Researcher: How does a binder grip a patch of mixed charge, where a helix and a neighboring strand set acids among arginines and a side chain attracted to one may be repelled by the next? The patch belongs to PurS, a subunit of phosphoribosylformylglycinamidine synthase from Euryarchaeota archaeon RBG_16_68_12, and the binder is a nanobody.

Target: MGHGPFESLKYAVGIRGPGEVVRARVEIHLKKGVADPEGDNVLKALKLLGFQSVSAVRSIKVFEIDIGERSRAGAQTAVEEMCRKLLANPVIHDYRIRVESPKAPPRVRKRSARR

Starting nanobody: QVQLQESGGGLVAAGGSLRLSCAASGNIFLVATLGWYRQAPGKERELVASINHRGGTAYADSVKGRFTISRDNAKNTVYLAMASLKPEDTAVYYCAASKVFFSDVEDYRSEDVDYWGQGTQVTVSS

Computed backbone of the complex, before any changes:
Amino acid sequence: MGHGPFESLKYAVGIRGPGEVVRARVEIHLKKGVADPEGDNVLKALKLLGFQSVSAVRSIKVFEIDIGERSRAGAQTAVEEMCRKLLANPVIHDYRIRVESPKAPPRVRKRSARR
Amino acid sequence: QVQLQESGGGLVAAGGSLRLSCAASGNIFLVATLGWYRQAPGKERELVASINHRGGTAYADSVKGRFTISRDNAKNTVYLAMASLKPEDTAVYYCAASKVFFSDVEDYRSEDVDYWGQGTQVTVSS
Repeated sequence: MGHGPFESLKYAVGIRGPGEVVRARVEIHLKKGVADPEGDNVLKALKLLGFQSVSAVRSIKVFEIDIGERSRAGAQTAVEEMCRKLLANPVIHDYRIRVESPKAPPRVRKRSARR
Repeated sequence: QVQLQESGGGLVAAGGSLRLSCAASGNIFLVATLGWYRQAPGKERELVASINHRGGTAYADSVKGRFTISRDNAKNTVYLAMASLKPEDTAVYYCAASKVFFSDVEDYRSEDVDYWGQGTQVTVSS
């Protein structure tokens, strides 16, 4: 059992191996010509509140996905498949994916009192 | 960090052909989308062709049917094959790379570019 917090079991240098967490940011955009009622309603409301210079509002859904994957390339492929299978509707959406390289899981070591 | 180096520009007669190359080096696994932009004197930089790592491509209307973008992953190189060149194709051509994957590569724009090459001049004489 790690004493407490933990775990400088694996640490020192940010070593990447199978199973490390990779973060992906996925933006789901409406295709050109697809109605955006949420964006349109926000635009109307902003103008009523006095923000008359606003000319457009577009809604975008963003998912941040933490993936236990061994490489950026593997994470990229998995997220592309998630978009095709679930996160995006190909009739009305386009999507954009940025995969970041989170560091190795932090070395957690105990603490003493606190931390 | 990614570095991009263009080559293959030069002077060519109208109707001629030219192939630009862009070699990528460094942390190339960061790159999900590549493209070619061009800037003629007095004009804004415009996207000419783009390619994502799944092979999706897009072209500006002015070059469709004449230009072809392709990539060689073993060489980490993207190419722009230009045929039937016209004087209005005269410009500095820039290789550009983005960390962002675009499901529709027509959405790739200059503000999404993370890495630019130095540019290579293409001059088409009439």

Modeller: All the structures and binding effects here are computed, and none is measured. Numbering runs sequentially along each chain, without an antibody scheme. The target's helix presents R72, A73, Q76, E80 and R84, and its strand runs from D94 to R98. Every change is in the binder, and each mutant is built on and compared with the reference, the best design so far.

Researcher: Take A58G in CDR2, where the alanine has no lasting contact with the target. Is binding diminished?

Modeller: No, predicted binding is undiminished, and the reference stays. Glycine makes no contact either. Binder S103 gains a hydrogen bond to target D94, while binder H53 and K99 lose some packing, with little net effect.

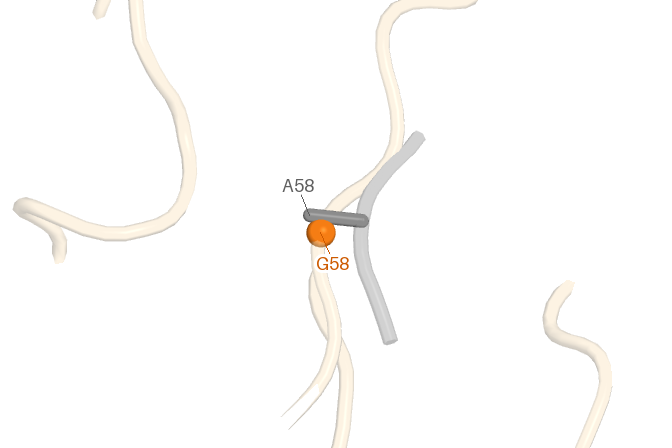
A58G, with no target residue near enough to draw; close-ups show old side chains in gray, new ones in orange and target residues in blue. These views use one predicted model apiece and draw its polar contacts as dashes; only those that persist from model to model count as bonds in the text.

Researcher: S103 in CDR3 lies against target Y95, hydrogen-bonding to its backbone through both main chain and side chain. Does S103D reduce the hold?

Modeller: Yes, the predicted hold is greatly reduced, and no reliable complex emerges. Aspartate cannot donate a hydrogen bond as the hydroxyl does, and it probably brings unwelcome charge near target D94.

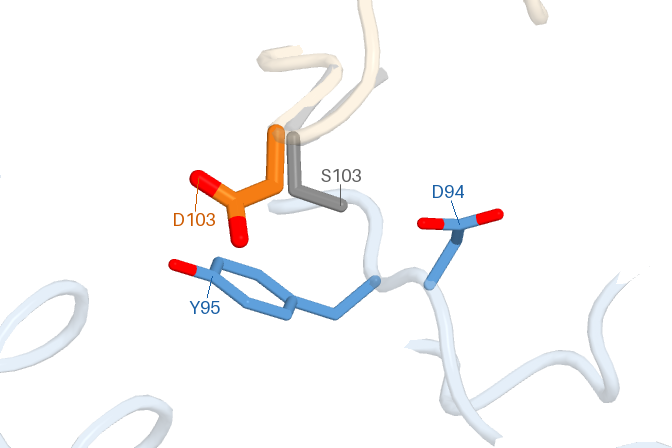
S103D, overlaid on the reference pose, beside target D94 and Y95.

Researcher: R54 in CDR2 forms a salt bridge with target E80 but sits near target R84. D104 and D107 in CDR3 are both near the like-charged target D94. Is R54Y with D104K and D107E an upgrade?

Modeller: No, it is predicted to be a large downgrade. Y54 rests on and hydrogen-bonds to target E80, K104 lies against D94, and E107 pairs with R96 while remaining near D94. Binder V100 loses contact with target R96. Giving up the E80 salt bridge may hurt, but these contacts don't explain so large a drop.

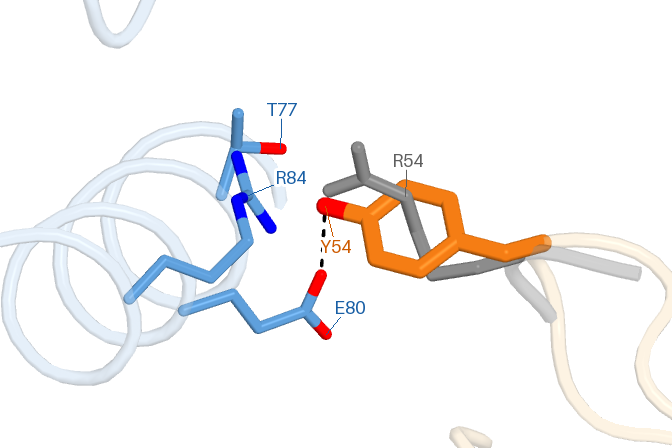
R54Y with target T77, E80 and R84.

Researcher: K99 in CDR3 leans on target R98, positive charge beside positive charge. Is K99N beneficial, detrimental or neutral?

Modeller: Beneficial in the prediction, so this mutant becomes the reference. N99 only grazes target I97 and R98, the binder repositions, and its S103 gains a hydrogen bond to target D94. The likely benefit is relief from repulsion.

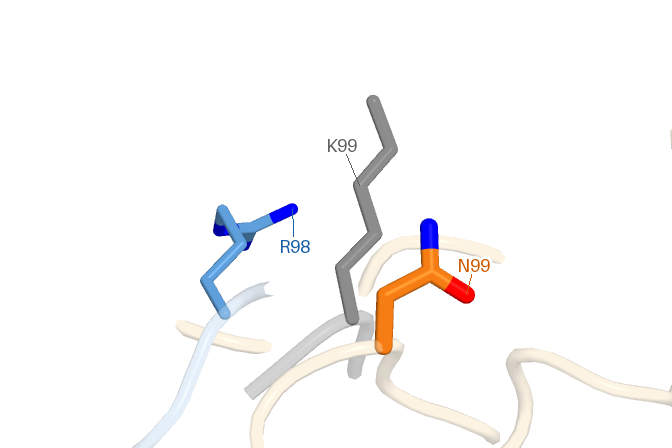
K99N beside target R98.

Researcher: Next come N27G, F101L and D114G. N27 in CDR1 has no lasting contact. In CDR3, F101 rests against target E80, Y95 and I97 and bonds backbone to backbone with I97, while D114 forms a salt bridge with target R98. Should this mutant bind worse?

Modeller: Yes, it is expected to bind far worse, with no trustworthy placement. Losing the salt bridge, altering the packing and loosening the loops with glycines could each contribute.

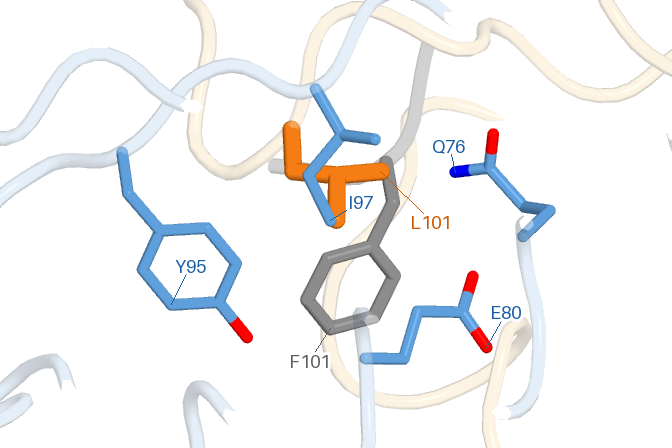
F101L among target Q76, E80, Y95 and I97.

Researcher: F29 in CDR1 has no persistent target contact. Does F29S strengthen the hold?

Modeller: No, predicted binding stays roughly where it is, so the reference keeps F29. The binder moves and S29 makes a backbone hydrogen bond with target R72. The ring appears to add little to binding.

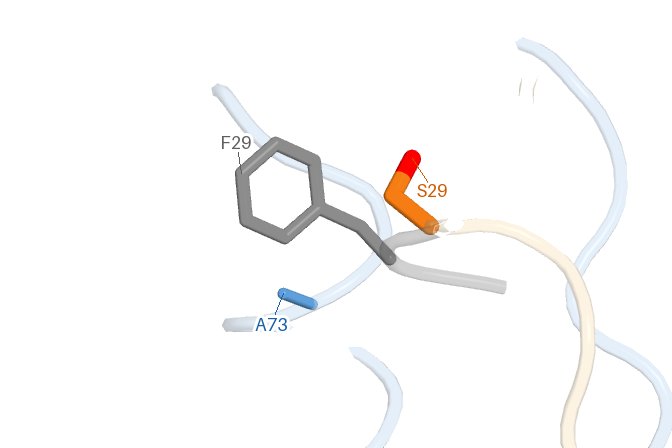
F29S near target A73.

Researcher: H53 in CDR2 touches target Q76 and hydrogen-bonds to E80. In CDR3, N99 grazes target I97 and R98, and V100 rests on R96 and R98. Is binding diminished with H53R, N99Y and V100R?

Modeller: Yes, it is severely diminished in the prediction, which finds no dependable arrangement. An arginine at binder position 100 would face the target's arginines, and tyrosine may crowd position 99, but neither effect is isolated.

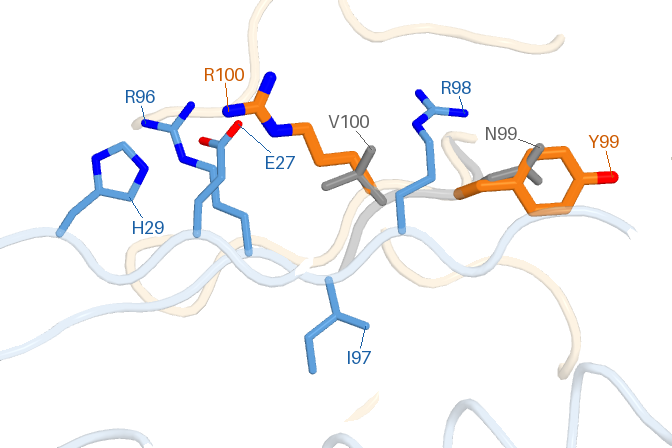
V100R and N99Y, overlaid on the reference pose, with target E27, H29, R96, I97 and R98.

Researcher: Now H53R comes with F101V and D104N. Binder H53 contacts target Q76 and E80, F101 contacts E80, Y95 and I97, and D104 presses against the acidic D94. Do these changes reduce the hold?

Modeller: No, the predicted hold becomes firmer, and this is the new reference. R53 hydrogen-bonds to target Q76. V101 keeps the backbone bond to I97 and nestles against Q76, E80 and I97, while N104 hydrogen-bonds to D94. The binder reseats, bringing its L30 onto target A73 and Q76, with a backbone hydrogen bond to Q76. Plausibly valine lets the helix approach and the amide replaces repulsion with a bond, though the credit belongs to the set.

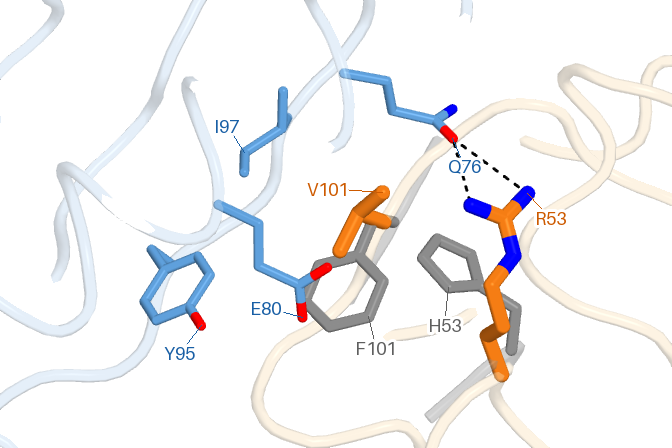
F101V and H53R with target Q76, E80, Y95 and I97.

Researcher: That leaves L30 in CDR1 spanning target R72, A73 and Q76. Is L30G an upgrade?

Modeller: No, it is a large predicted downgrade. Glycine keeps no lasting contact, not even the backbone bond. Leucine probably anchors CDR1 by covering the alanine and the hydrocarbon stems of its polar neighbors.

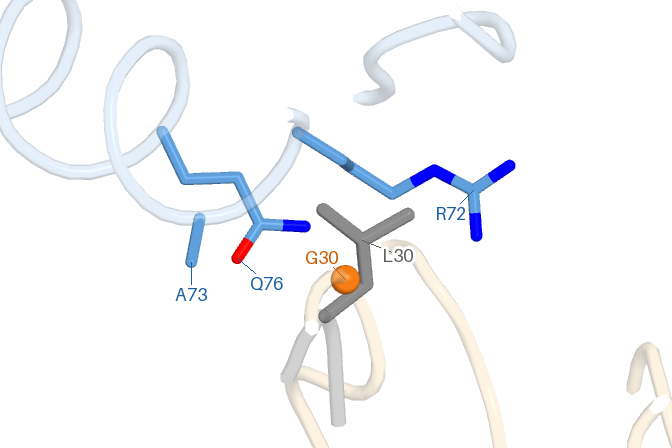
L30G opposite target R72, A73 and Q76.

Researcher: A32 in CDR1 brushes target Q76, R53 hydrogen-bonds to it, and V101 fits against Q76, E80 and I97. Which label suits A32P with R53M and V101T: beneficial, detrimental or neutral?

Modeller: Detrimental, as modelled. P32 gains packing against target Q76, but M53 only skims it, and T101 keeps just the backbone bond to I97. Binder L30 and N99 also lose their backbone bonds to Q76, and L30 its packing there. The thinner network around this glutamine may explain the decline.

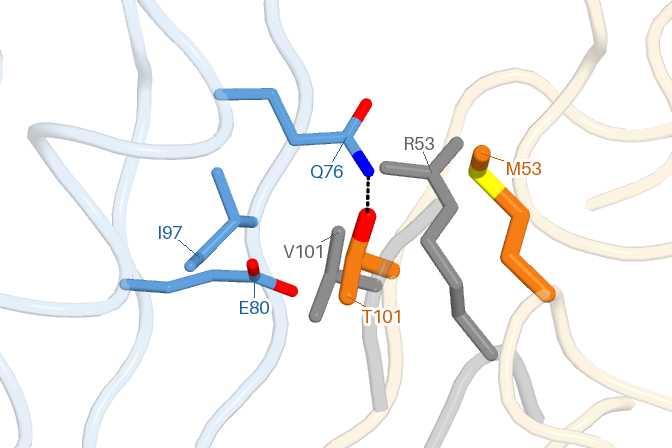
V101T and R53M with target Q76, E80 and I97.

Researcher: Binder S103 now hydrogen-bonds to target D94 as well as to the Y95 backbone. Should S103W bind worse than the reference?

Modeller: Yes, far worse by prediction, with no credible binding position. Tryptophan removes the hydroxyl and is probably too bulky where the backbones meet.

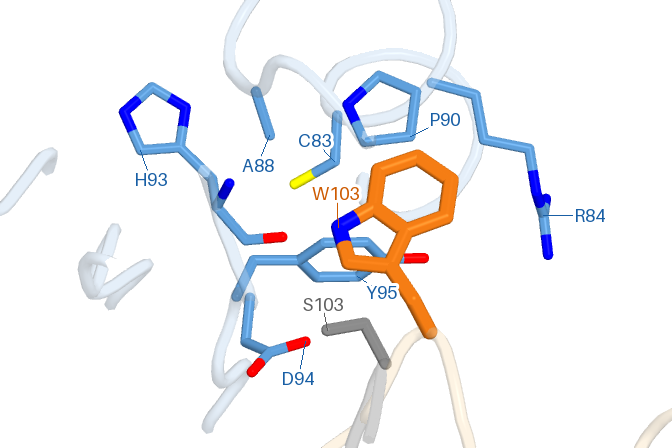
S103W amid target C83, R84, A88, P90, H93, D94 and Y95.

Researcher: Binder S98 in CDR3 makes only glancing contact with target R98. Does S98D strengthen the hold?

Modeller: No, computed binding gets much weaker. D98 forms no salt bridge or other lasting contact. Binder R53 reaches target A73 and binder N99 bonds to the backbone of target V99, but binder L30 loses A73 and Q76. Perhaps the acid disturbs the loop and unseats that leucine.

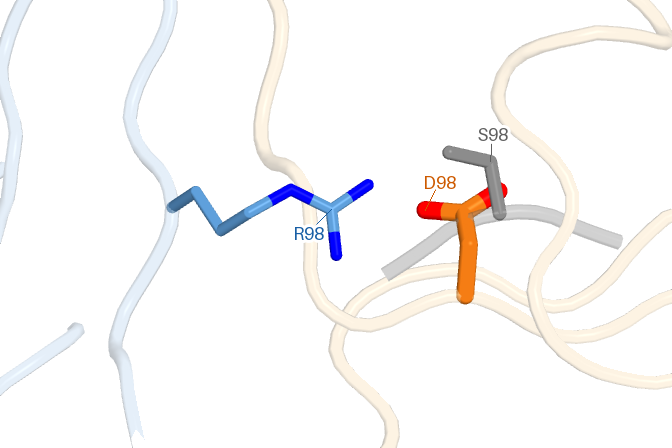
S98D near target R98.

Researcher: Consider S103R, N104R and D114Y. Binder S103 bonds to target D94 and Y95, N104 bonds to D94, and D114 pairs with R98. Is binding diminished?

Modeller: Yes, predicted binding falls sharply, and the complex is unresolved. Arginines might seem to suit target D94, but this set removes the serine hydroxyl, the amide and a salt bridge together, so the cause is uncertain.

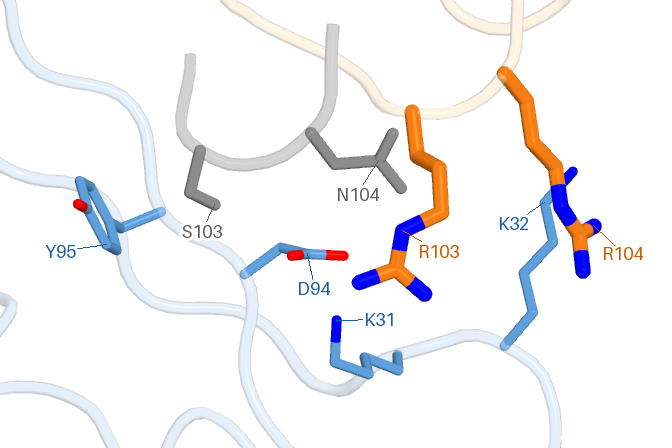
S103R and N104R, overlaid on the reference pose, with target K31, K32, D94 and Y95.

Researcher: Binder V100 rests on target R98, N104 bonds to D94, and D114 pairs with R98. Do V100Y, N104E and D114E together reduce the hold?

Modeller: Yes, the modelled hold is much reduced, without a convincing fit. E104 would return negative charge to target D94, while the larger residues at 100 and 114 may fit poorly around R98. Their effects can't be separated.

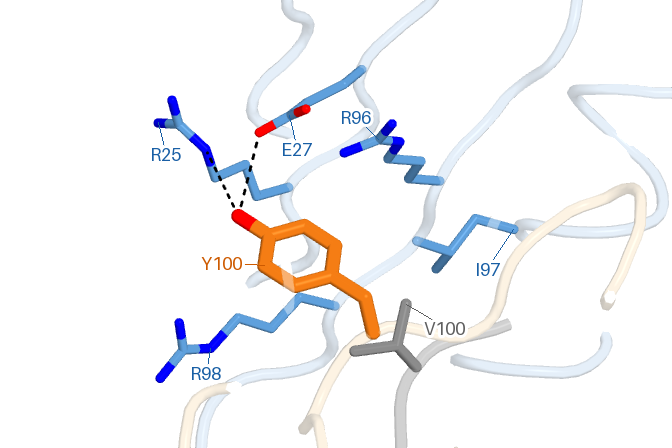
V100Y with target R25, E27, R96, I97 and R98.

Researcher: D112 in CDR3 forms a salt bridge with target R96 and a backbone hydrogen bond with R98. Is D112S an upgrade?

Modeller: No, the prediction is a downgrade. S112 merely brushes target R98, and the salt bridge is gone. Binder N104 also lets go of target D94, and L30 of A73, suggesting that the charge pair helps position the wider interface.

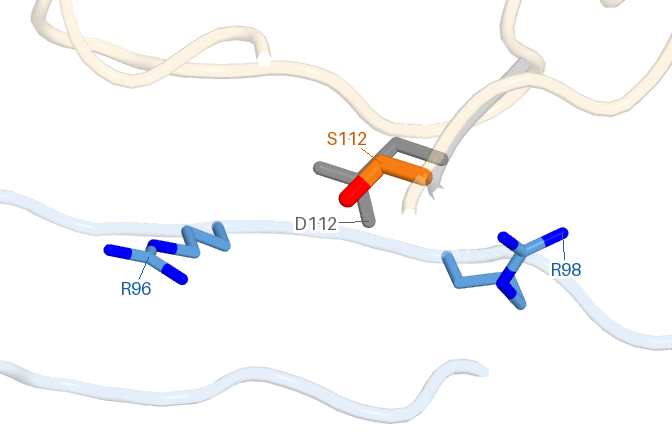
D112S beside target R96 and R98.

Researcher: What of S103V, replacing the serine that bonds to target D94 and Y95: beneficial, detrimental or neutral?

Modeller: Strongly detrimental in the prediction, with no reliable complex. Even modestly sized valine fares like the other replacements, which suggests this spot needs the hydroxyl, a small unbranched side chain, or both.

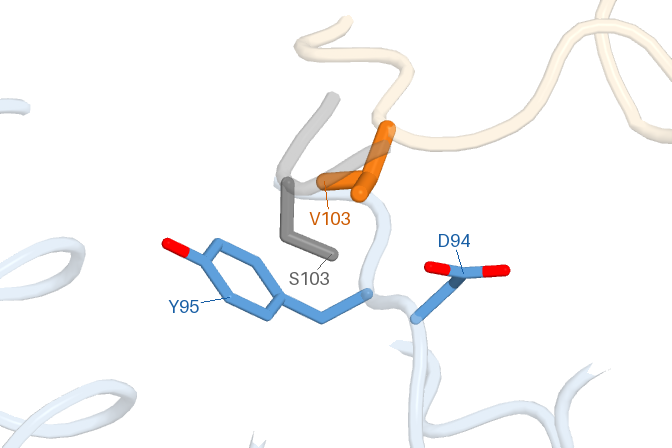
S103V beside target D94 and Y95.

Researcher: Which design comes out best, and what does this target want?

Modeller: The best carries H53R, K99N, F101V and D104N. It is predicted to bind better than the start, with a confidently modelled interface.

Final nanobody: QVQLQESGGGLVAAGGSLRLSCAASGNIFLVATLGWYRQAPGKERELVASINRRGGTAYADSVKGRFTISRDNAKNTVYLAMASLKPEDTAVYYCAASNVVFSNVEDYRSEDVDYWGQGTQVTVSS

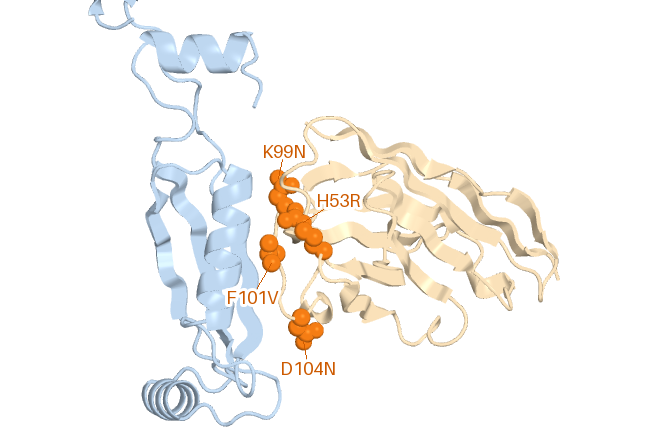
The final complex, with the target pale blue, the binder pale orange and side chains that differ from the start as orange spheres.

The predictions favor a CDR3 that pairs with the target's strand, through binder V101 at I97 and S103 at Y95, with V100 and F102 resting on the target's arginines. On the helix, they favor a hydrophobic anchor at binder position 30 and hydrogen bonds to target Q76. Single changes support leucine at 30, serine at 103, neutral asparagine over lysine at 99, and aspartate at 112 facing target R96. R53, V101 and N104 are supported only as a group, and the salt bridge from binder D114 to target R98 is never tested alone.

The predictions argue against stripping the side chain from binder position 30, putting bulk, branching or charge at 103, or removing the acid at 112. They also disfavor aspartate at binder position 98, despite the arginine nearby: an opposite charge seems to help only where the loop can present it to its partner.